# Mutating an antibody against an ABM domain-containing protein

A lone tryptophan sat on a strand of the binding site, among aliphatic side chains and charged neighbours. It belonged to our target, an ABM domain-containing protein from Peronosporaceae.

Target sequence: MVYTIVVNLHAKDGKDVEEQLRVKLAEASQTYSKDAGVIGWHPMQNTSDARKWTIIERYDQESSVVHHRENPEYKAFAGALIALLENGQESLDVHQFKEL

Starting antibody Fv: VH: QVQLVQSGAEVKKPGASVKVSCKASGYTNTKARLHWVRQAPGQGLEWMGWIRPSDGETNYAQKVQGRVTMTADTSTSTAYMDLRSLRSDDTAVYYCARLNVEYDELVWGQGTTVTVSS VL: DIVMTQTPLSLSVTPGQPASISCKSSQSFLSSVEPPLYYWYLQKPGQPPQLLIYEVSERFSGVPDRFSGSGSGTDFTLKISRVEAEDVGIYYCMQGFNNVVTFGQGTKVEIK

This is the structural model for those sequences.
Amino acid sequence: MVYTIVVNLHAKDGKDVEEQLRVKLAEASQTYSKDAGVIGWHPMQNTSDARKWTIIERYDQESSVVHHRENPEYKAFAGALIALLENGQESLDVHQFKEL
Amino acid sequence: QVQLVQSGAEVKKPGASVKVSCKASGYTNTKARLHWVRQAPGQGLEWMGWIRPSDGETNYAQKVQGRVTMTADTSTSTAYMDLRSLRSDDTAVYYCARLNVEYDELVWGQGTTVTVSS
Amino acid sequence: DIVMTQTPLSLSVTPGQPASISCKSSQSFLSSVEPPLYYWYLQKPGQPPQLLIYEVSERFSGVPDRFSGSGSGTDFTLKISRVEAEDVGIYYCMQGFNNVVTFGQGTKVEIK
């Protein structure tokens, strides 16, 4: 059963923040898409609001998410991402799904 | 630094409404959430919801959904929690709080006692 | 609905001795980008709650190092290495995932 996580985020204002987010999310997408159990890791920018971004994380099973989070580099990436958001971790909106 | 000062104690009958205020002293980040948490006598903490003062967005706990309205007036730095159709089990101390560690504005109000008795 | 279950609900400790409180979440909260939003609060008698630990194991500013947090998955622990008189009160675990907040039932800590 494919396990999907949808992450919505709201960035701080500024072109420098937007560029940092684009680079970080693109790098994360390249890295995480290669992890075992990751079907896809797709960051996207909202076409109507440049400060809104969505990540679609697709895993082959729920336990694959747990394995991914045990990576020591996870905390560093999460911290760097949070620092670019309007209200820190409050600007993350995370939902979990089982795909039909 | 920032203090949250709440309105005074209220005594109400079942079926009435209560509106508790929470005024911030000093500068506050209106883009951060303000939470409401209550505590019945001898009981634990129960989250009721939050409001983001800058745009009025709210999220209410399911238990109080439909009976609560949270509002904010940024010009006066004051937030309000309005609880309707009161029952005796709404008797509690009601707190407003900022809970985000990242702002150095982690602070709780002093609490407002609301007593609902027939 | 998410339930945070604390064990024990009451603890009586000789001063200077360790104390340990467990908290179990009814759900795992998983994301590659979200920090682990698990917290420990202390509510001293007659006071609002105060933050001790955030992100499972990070001590809040000014919290003594005798307080430590740990855990993973759904299981979290607060330890007090040497309980002091000012540590008396009710301890709550809390989670902040999915734009909601859930508290545990509380653990009352008293001095023998």

Every structure and binding effect here was computed, not measured. Binder residues carry H: or L: for the heavy or light chain, target residues have no prefix, and numbering runs sequentially along each chain. The parent means the best design so far.

## L:p.Phe29Asp/L:p.Val33Gln

We began in CDR-L1, where L:Phe29 grazed Arg69 and Gln96, and L:Val33 nestled against Val7, Trp41, Phe77 and Leu81. The prediction was that aspartate and glutamine made binding worse. No reliable pose emerged, though a polar amide may have suited that hydrophobic pocket poorly.

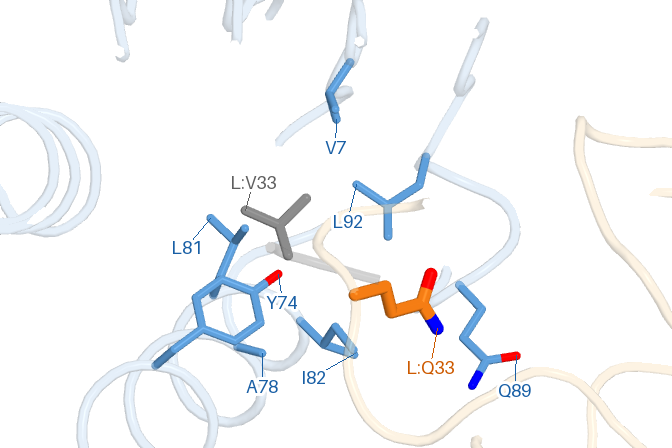
L:p.Val33Gln, old side chain gray and new orange, with target residues including Val7, Leu81 and Ile82 in blue. These views use one predicted model apiece and draw its polar contacts as dashes; the text goes by what most predictions agree on, which may be fewer bonds.

## H:p.Asn100Asp/H:p.Tyr103Phe

In CDR-H3, H:Asn100 hydrogen-bonded to the Asn87 backbone and touched Glu90, while H:Tyr103 rested on Asn87. Modeling suggested that, with aspartate and phenylalanine, the binder lost much of its affinity. The pose was uncertain; repulsion from Glu90 was plausible, but the missing hydroxyl could also have mattered.

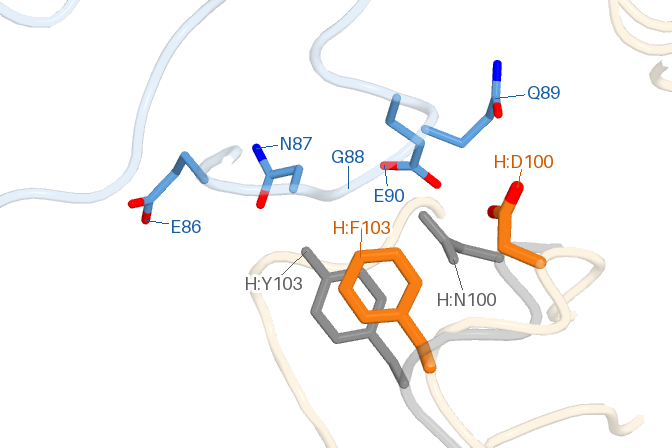
H:p.Asn100Asp/H:p.Tyr103Phe beside the target's Glu86, Asn87 and Glu90.

## L:p.Phe29Tyr/L:p.Ser32Arg

This mutant put tyrosine at the lightly engaged L:Phe29 and arginine at L:Ser32, which had hydrogen-bonded to Trp41 and Glu57. In this binder, the pair left predicted binding about the same.

L:Tyr29 met Gln96, and L:Arg32 found a salt bridge to Asp35 and a hydrogen bond to Tyr74. These perhaps just offset the lost serine bonds and neighbouring contacts.

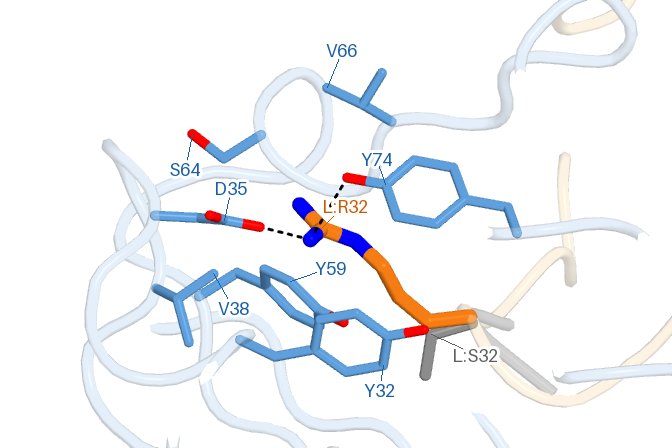
L:p.Ser32Arg with the target's Tyr32, Asp35 and Tyr74.

## H:p.Ala32Arg/L:p.Pro35Leu

H:Ala32, in CDR-H1, only brushed Asn87 and Glu90; L:Pro35, in CDR-L1, lay against Ile82 and Gln89. The computed verdict was that arginine and leucine improved binding, and this mutant became the parent.

H:Arg32 leaned on Asn87, while L:Leu35 kept Ile82 and added a backbone hydrogen bond to Gln89. Replacing proline freed a backbone amide, which may have helped.

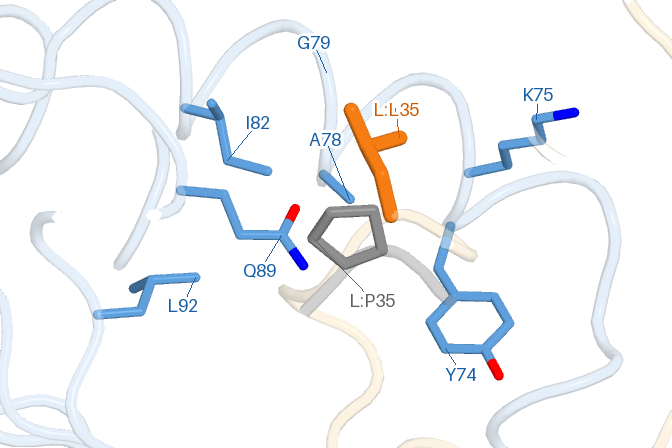
L:p.Pro35Leu near the target's Ala78, Ile82 and Gln89.

## H:p.Arg33Asn/L:p.Ser32Trp

H:Arg33 held Glu90 through packing and a backbone hydrogen bond, and L:Ser32 now contacted His68 and Tyr74. With asparagine and tryptophan there, modeling indicated lower affinity.

H:Asn33 kept both contacts, and L:Trp32 reached Val7, Ile55, Leu81 and Leu92. But the pose shifted and CDR-L1 lost contacts with Arg69, so accommodating the large ring may have cost more than it returned.

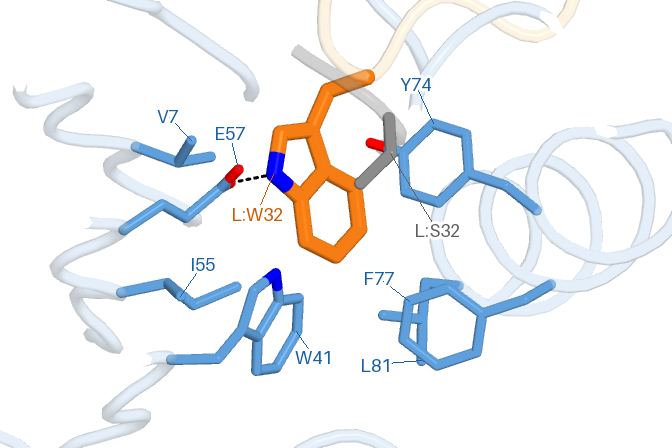
L:p.Ser32Trp among the target's Val7, Trp41, Ile55 and Tyr74.

## L:p.Phe29Gln/L:p.Gly96Leu

In this parent, L:Phe29 lay on Arg69 and made a backbone hydrogen bond to it; L:Gly96, in CDR-L3, had no lasting target contact. Glutamine and leucine boosted predicted binding, and both were carried forward.

L:Gln29 touched Tyr3 and Glu62 and formed a backbone hydrogen bond to Gln96, while H:Arg32 gained a salt bridge to Glu90. L:Leu96 found no steady partner, although it could have acted indirectly.

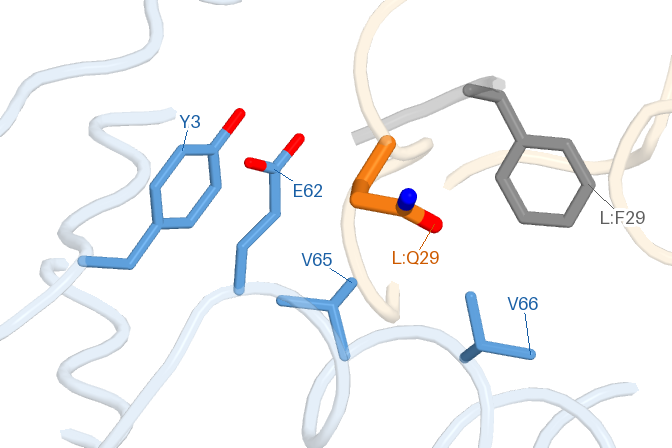
L:p.Phe29Gln near the target's Tyr3 and Glu62, with the old binder overlaid on the new pose.

## L:p.Glu34Ala

Here alanine replaced L:Glu34, which had pressed against Gln89 and Val94. The prediction was tighter binding, giving us a new parent.

L:Ala34 merely skimmed those residues, Arg69 and Leu92. The likely benefit was removing a carboxylate from partly hydrophobic surroundings, where shedding its water would be costly.

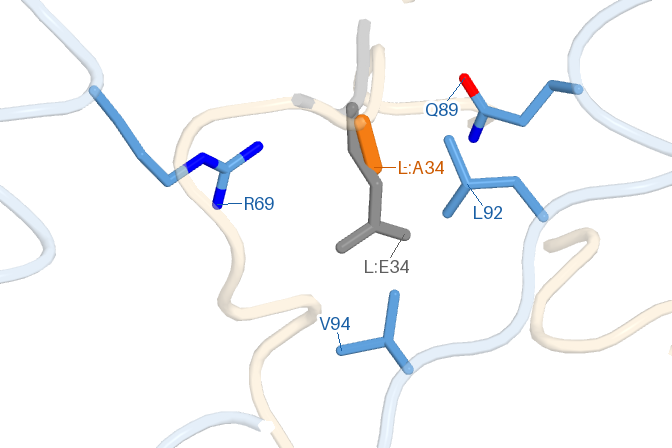
L:p.Glu34Ala with the target's Arg69, Gln89, Leu92 and Val94.

## H:p.Arg33Leu/L:p.Gln29His

By now H:Arg33 also formed a salt bridge with Glu90, and L:Gln29 made a backbone hydrogen bond to Arg69. Modeling suggested that, with leucine and histidine, the binder roughly retained its affinity, so the parent stayed.

The salt bridge disappeared, but H:Leu33 still touched Glu90, and both positions kept a backbone hydrogen bond. Such bonds can survive a side-chain swap, perhaps explaining the tolerance.

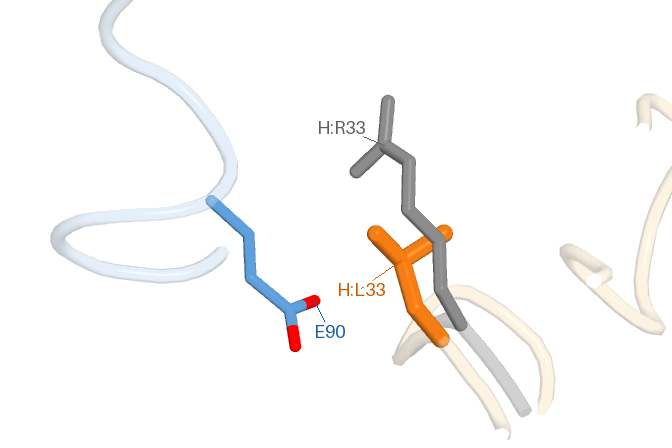
H:p.Arg33Leu beside the target's Glu90.

## L:p.Pro36Glu/L:p.Leu37Gln

Further along CDR-L1, L:Pro36 scarcely reached Arg69, and L:Leu37 rested on Gln89. In this binder, glutamate and glutamine strengthened computed binding, and both joined the parent.

L:Glu36 settled against Arg69, L:Gln37 added a hydrogen bond to Gln89, and L:Gln27 gained one to Gln96. Polar partners probably suited these polar target residues, though neither mutation was tested alone.

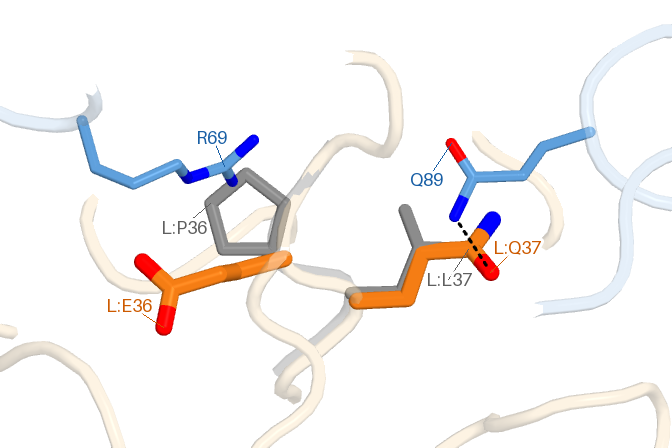
L:p.Pro36Glu/L:p.Leu37Gln with the target's Arg69 and Gln89.

## L:p.Ala34Leu/L:p.Glu36Asp

Both old residues engaged Arg69, L:Ala34 by a backbone hydrogen bond and L:Glu36 by packing. The computed verdict on leucine and aspartate was weaker binding.

Yet L:Leu34 touched Gln89, Leu92 and Val94, and L:Asp36 formed a salt bridge with Arg69. Elsewhere, the loop lost hydrogen bonds to Gln96. Bulk in place of L:Ala34 may have displaced it, consistent with alanine's earlier advantage over glutamate.

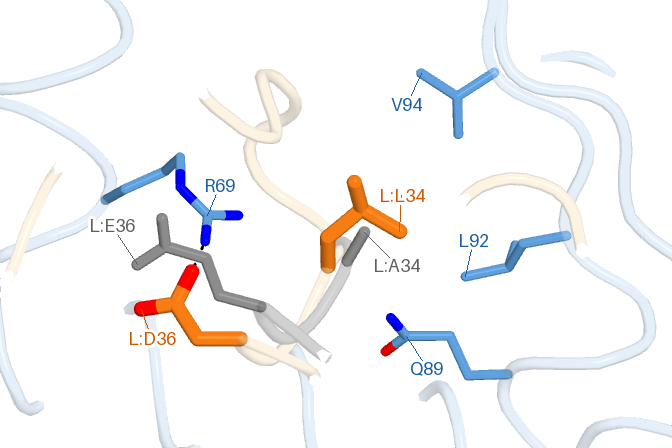
L:p.Ala34Leu/L:p.Glu36Asp with the target's Arg69, Gln89, Leu92 and Val94.

## L:p.Leu35Lys

L:Leu35 sat against Ala78 and Ile82, with a backbone hydrogen bond to Gln89. Modeling indicated similar affinity with lysine, and the parent kept leucine.

L:Lys35 preserved that bond and the Ile82 contact, so its aliphatic stem presumably substituted adequately.

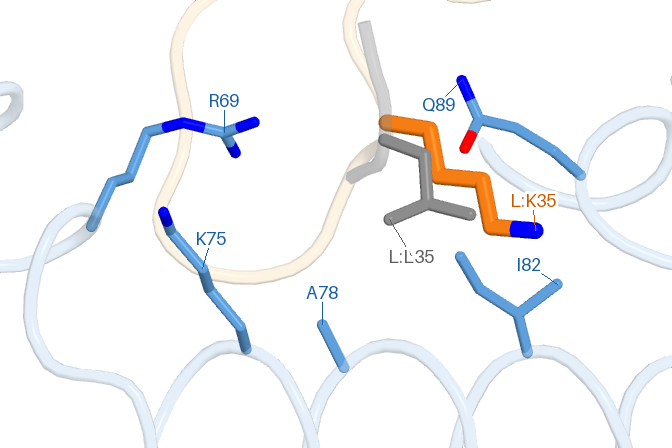
L:p.Leu35Lys near the target's Ala78, Ile82 and Gln89.

## H:p.Lys31Arg/L:p.Phe97Val

H:Lys31 made a salt bridge to Glu86 and a backbone hydrogen bond to Asn87; L:Phe97, in CDR-L3, covered Val94. Here, arginine and valine reduced predicted binding.

H:Arg31 kept the bridge, but lost the Asn87 bond and approached the positive Arg51. L:Val97 had no stable hold on the target. Either change could have been responsible.

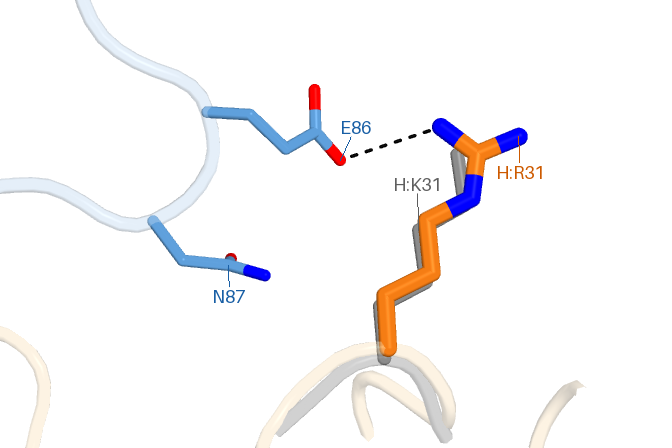
H:p.Lys31Arg beside the target's Glu86 and Asn87.

## L:p.Ser28Arg/L:p.Asn98Asp

L:Ser28 made a backbone hydrogen bond to Gln96, while L:Asn98 touched Asp93 and bonded to the Val94 backbone. The prediction for arginine and aspartate was far weaker binding.

Each new charge landed near its own kind: L:Arg28 by Arg69, and L:Asp98 by Asp93. Repulsion was the likely cause, with each mutation's share unknown.

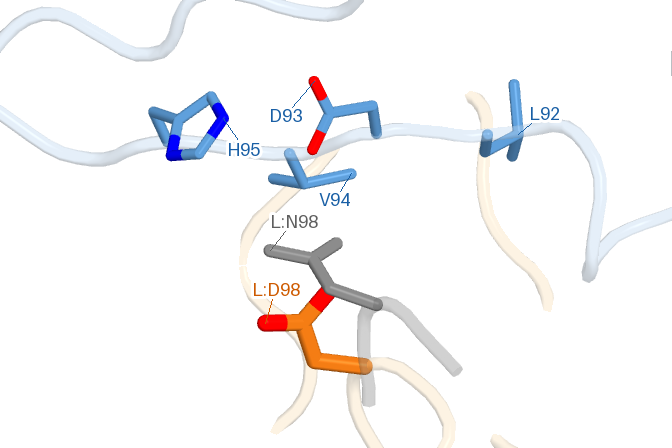
L:p.Asn98Asp with the target's Asp93 and Val94.

## L:p.Ser32Ala

L:Ser32 was again hydrogen-bonded to Trp41 and Glu57. Modeling suggested that, on trimming it to alanine, the binder kept about the same affinity; serine stayed in the parent.

L:Ala32 retained the backbone bond to Glu57 and fitted against the target's Tyr32, Trp41 and His68. The hydroxyl therefore seemed dispensable.

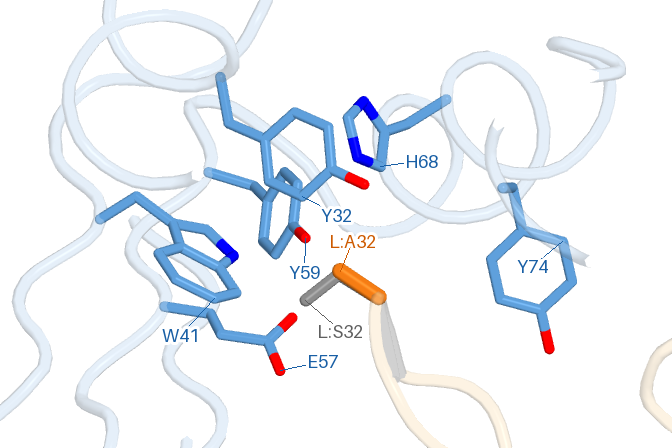
L:p.Ser32Ala among the target's Tyr32, Trp41, Glu57 and His68.

## H:p.Arg32Ala

This reversion removed H:Arg32, which touched Asn87 and paired with Glu90. In this binder, it hardly altered predicted binding and was not adopted.

H:Ala32 made only glancing contact, while H:Lys31 and H:Arg33 gained contacts with Glu86 and Glu90, perhaps compensating. That hinted that L:p.Pro35Leu had driven the earlier joint gain, although the background had since changed.

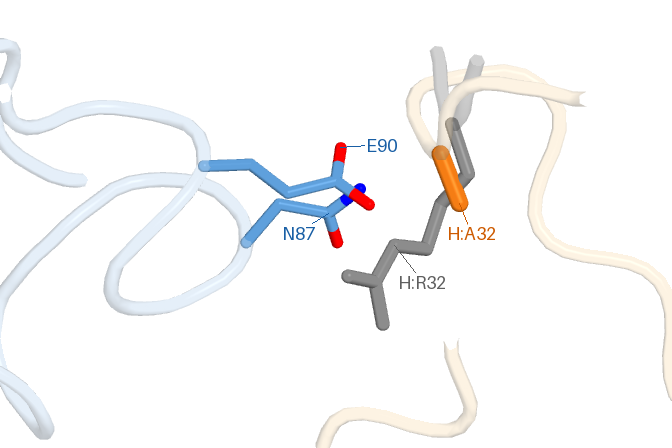
H:p.Arg32Ala beside the target's Asn87 and Glu90.

## What the predictions favored

The best design carried H:p.Ala32Arg/L:p.Phe29Gln/L:p.Glu34Ala/L:p.Pro35Leu/L:p.Pro36Glu/L:p.Leu37Gln/L:p.Gly96Leu. It was predicted to bind far better than the start, with a confidently modeled interface.

Its sequence: VH: QVQLVQSGAEVKKPGASVKVSCKASGYTNTKRRLHWVRQAPGQGLEWMGWIRPSDGETNYAQKVQGRVTMTADTSTSTAYMDLRSLRSDDTAVYYCARLNVEYDELVWGQGTTVTVSS VL: DIVMTQTPLSLSVTPGQPASISCKSSQSQLSSVALEQYYWYLQKPGQPPQLLIYEVSERFSGVPDRFSGSGSGTDFTLKISRVEAEDVGIYYCMQLFNNVVTFGQGTKVEIK

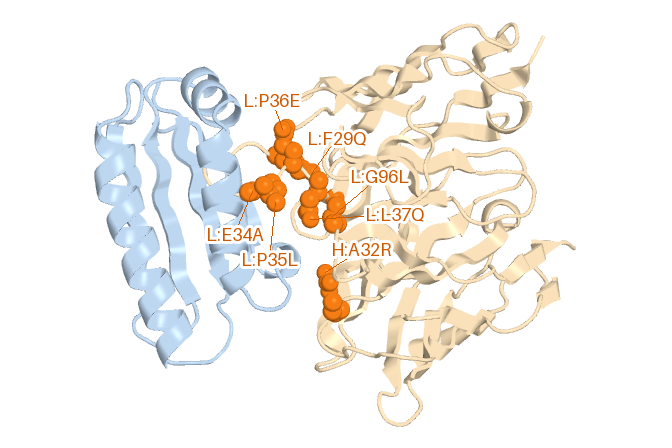
The whole complex, target pale blue and binder pale orange, with side chains that differ from the start as orange spheres.

So what did this target want? The predictions favored a CDR-L1 with a hydrophobic L:Val33 in the Trp41 pocket, a small L:Ala34, and leucine or lysine next along, against Ile82. Around that core they favored polar residues: L:Gln29, L:Glu36 by Arg69, and L:Gln37 by Gln89, each introduced as part of a pair. H:Lys31 at Glu86, aromatic L:Phe97 at Val94 and neutral L:Asn98 at Asp93 supported the modeled interface.

The models tolerated losing the L:Ser32 hydroxyl or either CDR-H1 salt bridge to Glu90. They disfavored mutants that put like charges near Arg69, Asp93 or probably Glu90, a polar residue in place of L:Val33, tryptophan in place of L:Ser32, or bulk in place of L:Ala34, though most of those warnings came from paired mutations.